The target is the regulatory protein RecX from Enterobacteriaceae, possibly one domain of it: MPAVPQKVMGPARIRQELNQKGISREATEKAMRECDIDWCALARDQATRKYGEPLPTVFSEKVKIQRFLLYRGYLMEDIQDIWRNFAD

The starting design is a 93-residue minibinder: EDEIVKEAKELESEIESSSISGPMARFLKALFRANVNELIEKAEGGGEAEEAEEEEVEELVKKAIKLSPSVRKELRSIIREIRKLLRELMSPD

Computed backbone of the complex, before any changes:
Amino acid sequence: MPAVPQKVMGPARIRQELNQKGISREATEKAMRECDIDWCALARDQATRKYGEPLPTVFSEKVKIQRFLLYRGYLMEDIQDIWRNFAD
Amino acid sequence: EDEIVKEAKELESEIESSSISGPMARFLKALFRANVNELIEKAEGGGEAEEAEEEEVEELVKKAIKLSPSVRKELRSIIREIRKLLRELMSPD
Repeated sequence: MPAVPQKVMGPARIRQELNQKGISREATEKAMRECDIDWCALARDQATRKYGEPLPTVFSEKVKIQRFLLYRGYLMEDIQDIWRNFAD
Repeated sequence: EDEIVKEAKELESEIESSSISGPMARFLKALFRANVNELIEKAEGGGEAEEAEEEEVEELVKKAIKLSPSVRKELRSIIREIRKLLRELMSPD
């Protein structure tokens, strides 16, 4: 069987969509806080699924990946950290 | 028995049987619970709501309905929107 789809939206898009649907912002923030979601890890997973592993480090490719993750709703503060691999 | 309680149970079953990531499944369950708790607090009119964080969502939904039957409309809307988000998270694109 093909791999099960695992699209994971980032926090900005989730907040925006829930607010537009009339879901309480306070409930959303409480749920976010309770779950302690590692958005950087999720952003990295999304990027590696689309662009392969290891992630390219050439500037033009990094910009392309960052735009993709921004579109998915990840924050730049998390996106920039996906290249901070502890293998250095 | 209660139609909205059945819908709430279906939602949690859908989340548990889904292929979404574990953190997102926990988030959707926490989101539903937080919304139900808000309805309970509203229905009690600023009174102190003492709720066990480990209480089953089914019991929270029943409590909300008992306090204010008009919350059924809001509960149905919340369930619908969370179900939509779940399906977006399962979508390949």

The target's site combines helical residues such as I14, L18, A31, M32 and C35, charged neighbors such as E17 and K21, and loops that include Q6 to M9, I23 and I37. The binder faces it with helices 2 and 5. All structures, and all verdicts on whether binding rises, falls or holds, come from computation rather than experiment. Each candidate makes substitutions in the incumbent, the best binder so far.

Problem: Binder E81 (helix 5) lies against target K21 and I23, forming a salt bridge with K21, and loop residue P92 grazes target P5. What do E81I and P92Q do?

Solution: The pair is predicted to be harmless, and the incumbent stays. I81 keeps both neighbors without the salt bridge, which suggests that the charge is dispensable. Q92 brushes target Q6.

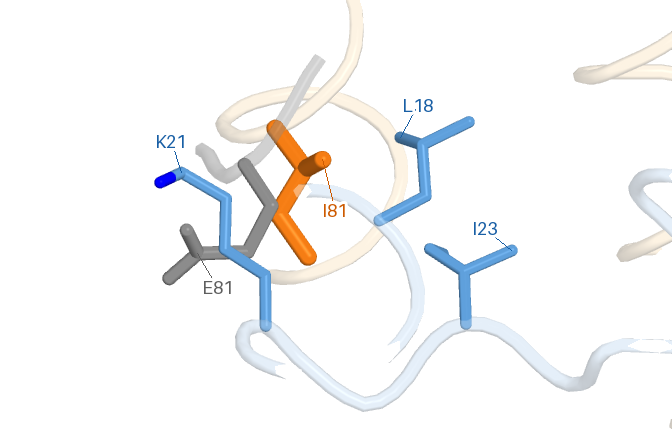
E81I beside target L18, K21 and I23, with the old side chain gray, the new one orange and the target's residues blue. The close-ups each come from a single predicted structure, whose polar contacts are dashed; the text counts only contacts that most of the models share.

Problem: Binder R26 (helix 2) skims target C35, and terminal D93 skims target K7. How do R26L and D93N fare?

Solution: The candidate is inferior by the score and is dropped. L26 still skims C35, while N93 has no lasting contact. These faint changes do not explain the result.

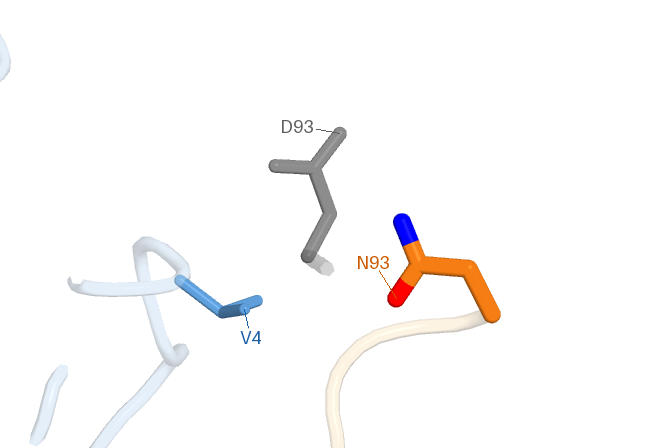
D93N near target V4, with the old binder laid onto the new pose.

Problem: Binder A30 (helix 2) touches target A31. On helix 5, I78 touches target I23 and L85 touches target L18, while loop residue S91 grazes target P5 and K7. What follows from A30E, I78A, L85E and S91W?

Solution: Predicted affinity decreases, so none is kept. E30 and E85 approach target E34 and E17, respectively, where like charges probably repel. E85 pairs with target K21, but binder E81 loses that salt bridge. A78 lets go of I23, and W91 only grazes K7.

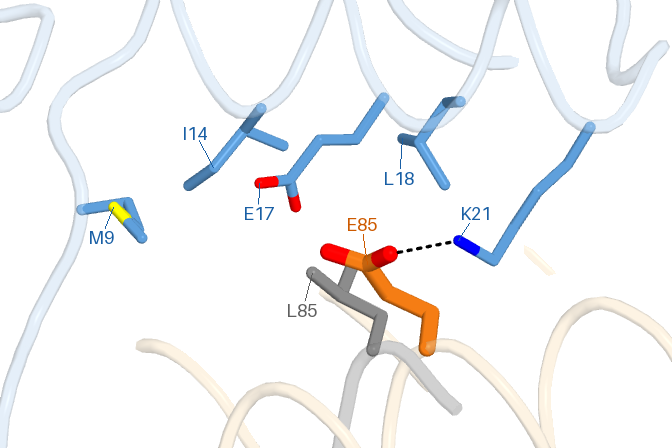
L85E among target M9, I14, E17, L18 and K21.

Problem: Binder A30 rests on target A31, and L89 (helix 5) lightly meets the target's Q6 to M9 loop. What about A30R with L89F?

Solution: The modelled interface deteriorates, and the incumbent stands. R30 extends to target C35 and hydrogen-bonds to the backbone of target E34. F89 meets target M9 and I14 and forms a backbone hydrogen bond with K7. The added contacts leave the loss unexplained.

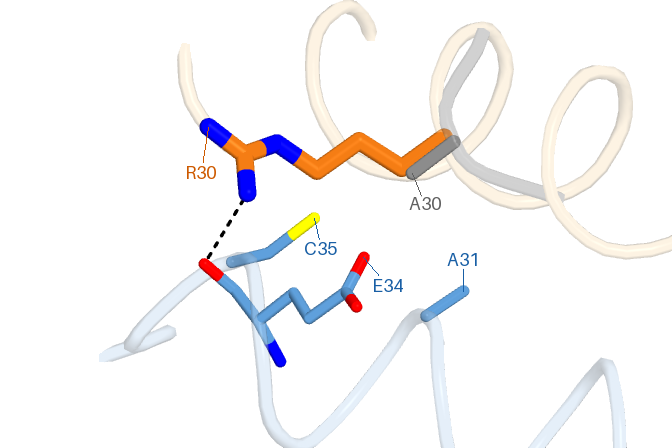
A30R beside target A31, E34 and C35.

Problem: Binder P23 (helix 2) hardly reaches target I37, and E81 has its salt bridge to target K21. How do P23V and E81Q compare?

Solution: This candidate is expected to be a stronger binder and becomes the incumbent. V23 settles against I37, and Q81 stays against target K21 and I23 without the salt bridge. The new hydrophobic contact is a plausible cause, though neither substitution is tested alone.

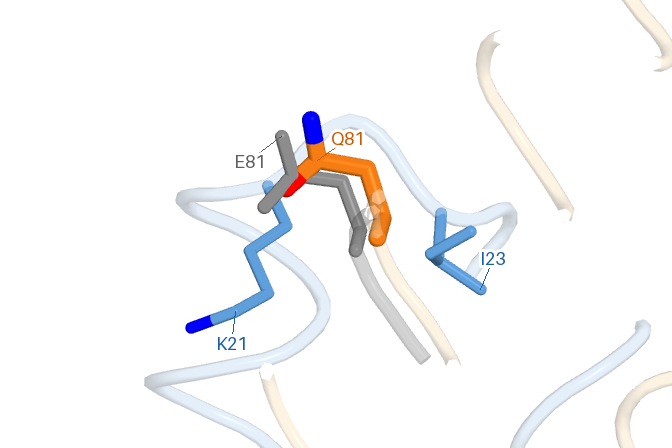
E81Q beside target K21 and I23.

Problem: Binder Q81 leans on target K21 and I23. E88, also on helix 5, now forms a salt bridge with K21 and sits near target E17. What do Q81L and E88A do?

Solution: Together they are predicted to be harmful and are discarded. L81 keeps the same neighbors, but A88 loses touch with the target. Alanine may be too short for this position.

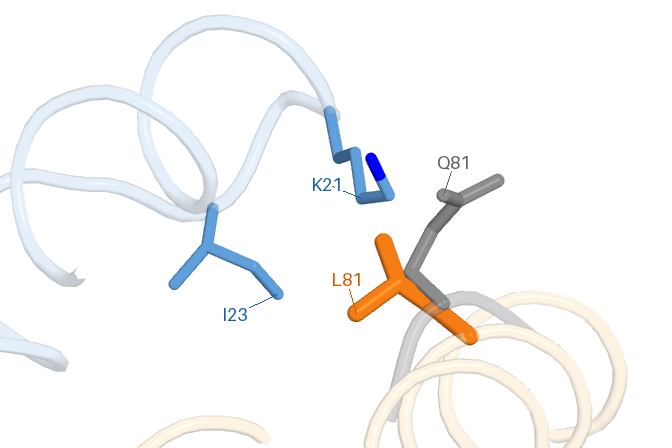
Q81L beside target K21 and I23.

Problem: Binder E56 is in a loop with no stable target contact, and L85 touches target L18. What comes of E56S and L85F?

Solution: The modelled interface improves, and both are carried forward. F85 spans target M9, I14, E17, L18 and K21, and binder S91 gains a backbone hydrogen bond to target K7. Since S56 makes no contact, the likelier cause is the ring covering hydrophobic surface that leucine misses.

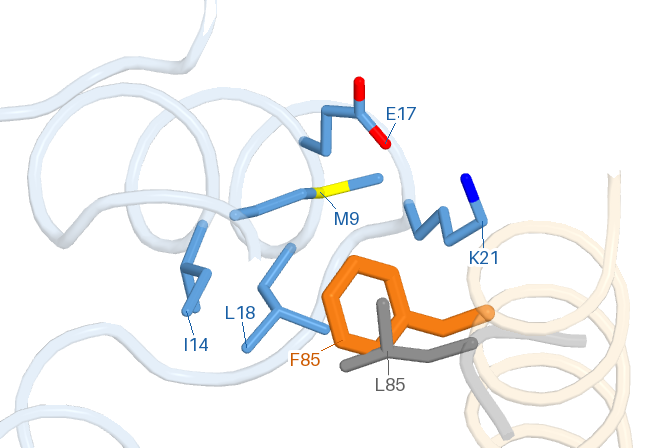
L85F among target M9, I14, E17, L18 and K21.

Problem: On helix 2, binder R26 now hydrogen-bonds to the backbone of target C35, and A34 touches target A27 and K30. On helix 5, Q81 touches target K21 and I23, and I82 grazes I23. How do R26F, A34G, Q81R and I82V fare?

Solution: A weaker binder is expected, so the incumbent remains. R81 hydrogen-bonds to the backbone of target K21 and G22, and V82 still grazes I23. However, F26 touches C35 without the hydrogen bond, and G34 scarcely reaches A27. Those losses, and glycine's tendency to loosen helices, may outweigh the gain.

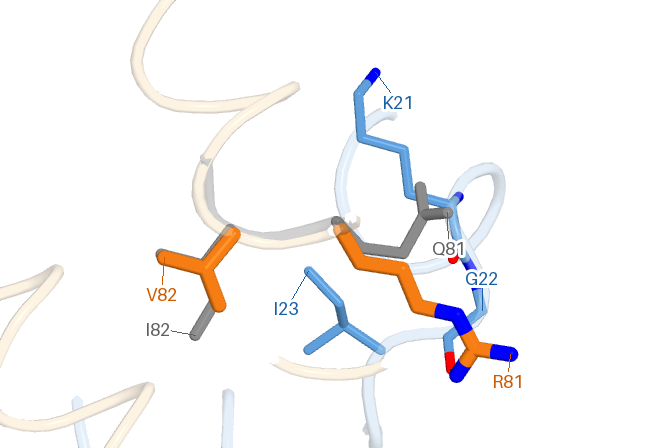
Q81R and I82V near target K21, G22 and I23.

Problem: Binder loop residue I20 has no regular partner, M24 (helix 2) touches target V8 and I14, A30 touches target A31, and D93 skims target K7, R13 and R72. What do I20K, M24L, A30F and D93V do?

Solution: Predicted affinity falls, and the set is rejected. F30 adds target E34 and C35, and V93 rests on K7, while K20 stays free. L24 loses its contacts and binder S91 its hydrogen bond, either of which could be responsible.

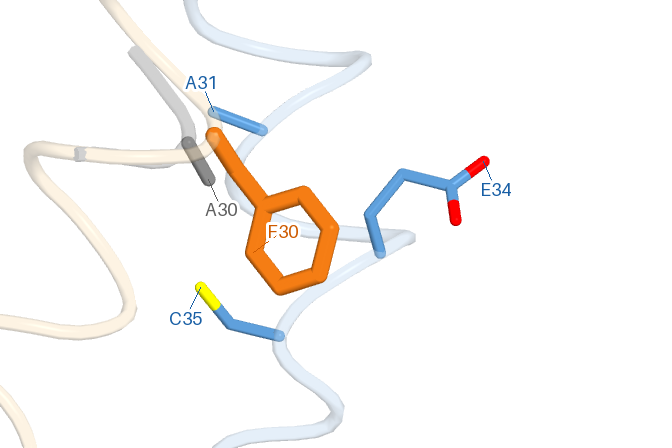
A30F beside target A31, E34 and C35.

Problem: Binder F27 (helix 2) nestles among target I14, L18, A31, M32 and C35, and L89 touches target M9. What follows from F27M and L89R?

Solution: By the score, this candidate is inferior and goes no further. R89 keeps M9 and gains a salt bridge with target E17, but M27 contacts only target I37, and binder F85 loses target M9 and I14. The salt bridge probably cannot repay so much lost hydrophobic packing.

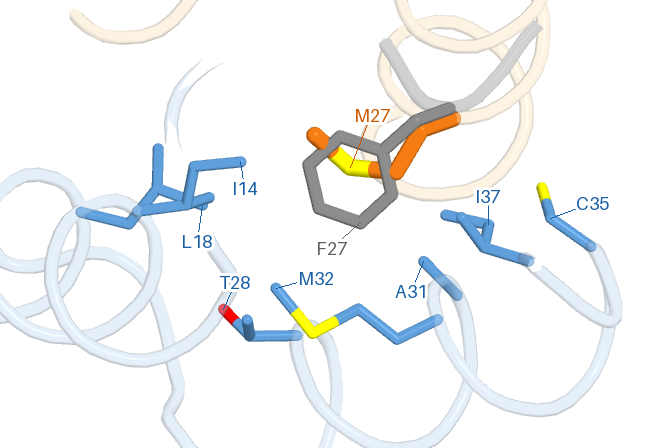
F27M among target I14, L18, T28, A31, M32, C35 and I37.

Problem: Binder I20 has no settled contact, and I78 now only brushes target I23. What about I20V with I78W?

Solution: The substitutions are predicted to be harmful and are left behind. V20 stays free, W78 meets target S24, and binder S91 loses its hydrogen bond to target K7. The bulky ring may shift the binder slightly.

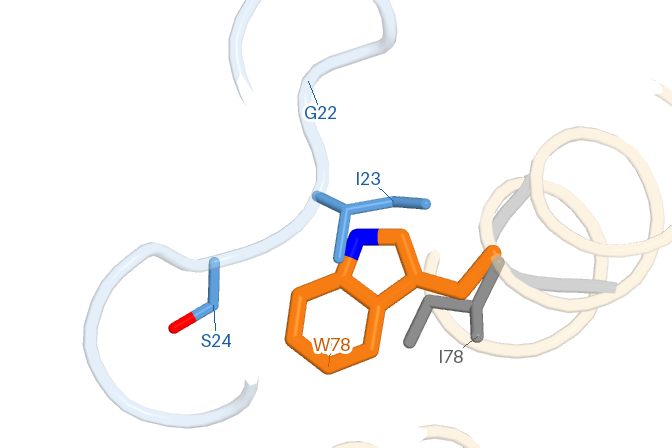
I78W near target G22, I23 and S24.

Problem: Binder G46 lies in a loop without target contacts. E88 has a backbone hydrogen bond to target K7 and a salt bridge with K21, but is near like-charged E17. What do G46P and E88M do?

Solution: Predicted affinity is about unchanged, and the incumbent stays. P46 makes no contact, while M88 lies against target M9 and E17. New packing and relief from repulsion apparently balance the lost polar bonds.

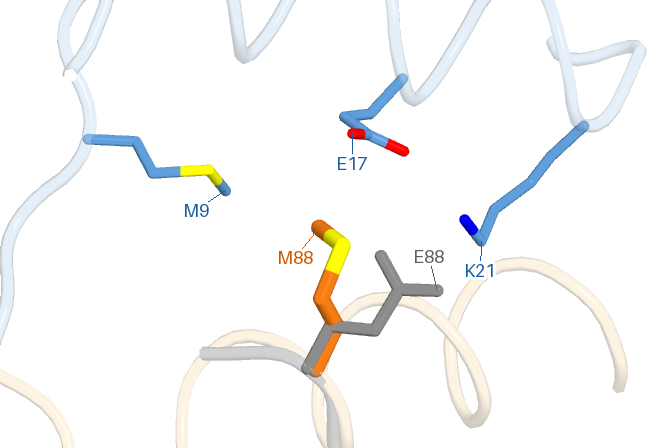
E88M near target M9, E17 and K21.

Problem: Binder L60 (helix 4) makes no lasting target contact, and E88 has the same partners as before. How does L60A with E88M fare?

Solution: The modelled interface holds level, so neither is adopted. A60 stays clear of the target, and M88 again meets target M9 and E17, supporting the idea of an even trade.

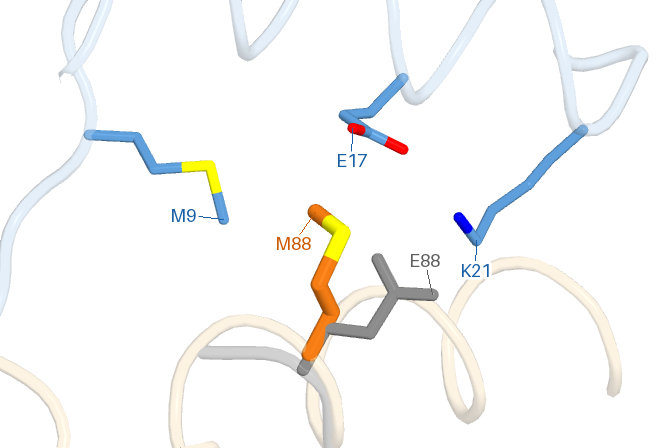
E88M, made alongside L60A, near target M9, E17 and K21.

Problem: Binder I20 is free, F27 and F85 both cover target I14 and L18, and L89 touches target M9. What comes of I20Q, F27G, F85V and L89E?

Solution: The candidate is expected to be a far weaker binder and is discarded. Its position on the target is too uncertain for contacts to be read. Removing both rings probably strips out the interface's hydrophobic core.

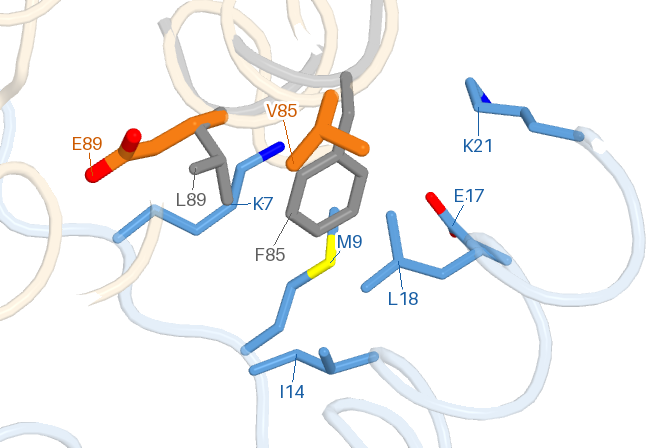
F85V and L89E near target K7, M9, I14, E17, L18 and K21, with the variant laid onto the earlier design's pose.

Problem: Binder M24 touches target V8 and I14, and N37 (helix 2) grazes target K30. E88 pairs with target K21 near E17, and both E88 and S91 have backbone hydrogen bonds to target K7. What do M24E, N37L, E88M and S91E do?

Solution: Predicted affinity increases, making this the incumbent. E24 retains V8, L37 still grazes K30, M88 meets target M9 and E17, and E91 keeps its backbone bond. Binder D93 also settles against K7. E88M made little difference earlier, so the other substitutions probably contribute, perhaps by placing acidic groups near the positive K7.

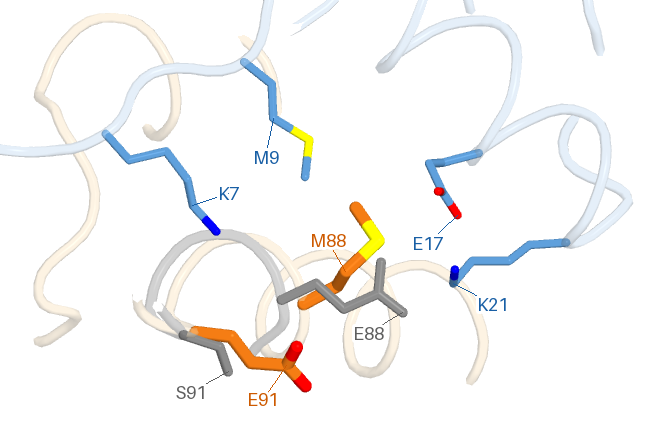
E88M and S91E near target K7, M9, E17 and K21.

Problem: Binder F27 sits among target I14, L18, A31, M32 and C35, and M88 touches target M9 and E17. How do F27I and M88E fare?

Solution: The modelled interface deteriorates sharply, and the incumbent stands. I27 keeps only M32 of its old neighbors and meets target I37 and W39 instead. E88 regains its salt bridge with target K21 and its closeness to E17. Because the swap at 88 was roughly neutral earlier, losing the ring is the likelier cause.

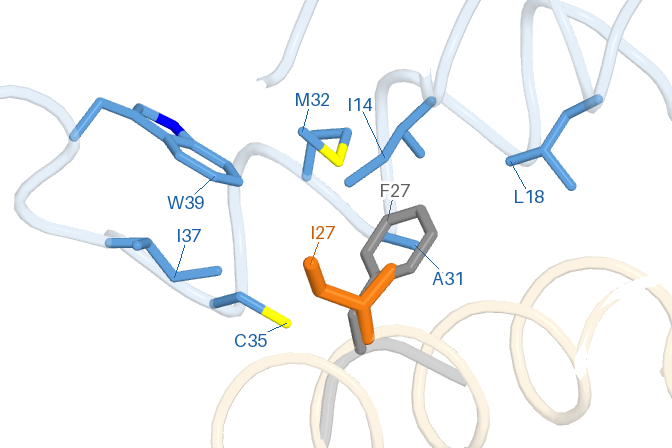
F27I among target I14, L18, A31, M32, C35, I37 and W39.

The best design carries P23V, M24E, N37L, E56S, E81Q, L85F, E88M and S91E. It is far superior to the start by the score, with a confidently predicted interface: EDEIVKEAKELESEIESSSISGVEARFLKALFRANVLELIEKAEGGGEAEEAEEESVEELVKKAIKLSPSVRKELRSIIRQIRKFLRMLMEPD

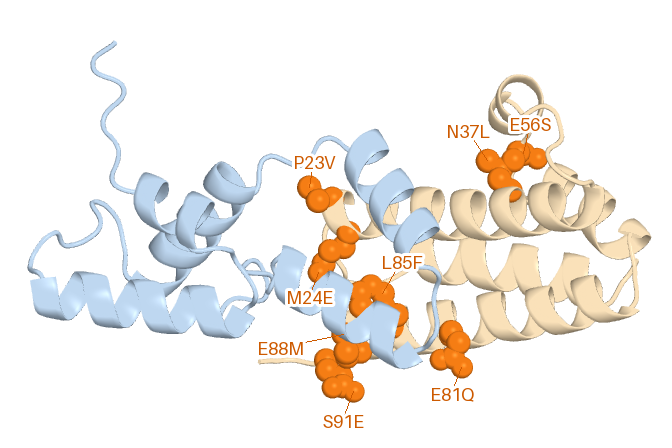
The final complex, with the target pale blue, the binder pale orange and side chains that differ from the start as orange spheres.

For this target, the predictions favor phenylalanines at binder positions 27 and 85, covering the hydrophobic surface around target I14 and L18. Nonpolar side chains surround them: binder V23 against target I37, L31 against target L18, and M88 and L89 against target M9. Alanines at binder 30 and 34 suit the close approach to the target helix bearing A27 and A31.

At the rim, the favored design has hydrogen bonds from binder R26 to target C35, E38 to target S24, and the backbones of S19 and E91 to target Q6 and K7. Binder D93 forms a salt bridge with target R72, whereas a salt bridge to target K21 appears optional, and neutral glutamine serves at binder 81.

The predictions argue against shrinking either phenylalanine, enlarging binder A30 or cutting position 88 back to alanine, although each of these changes came with other substitutions. Extra contacts at the edge are no guarantee of a predicted gain.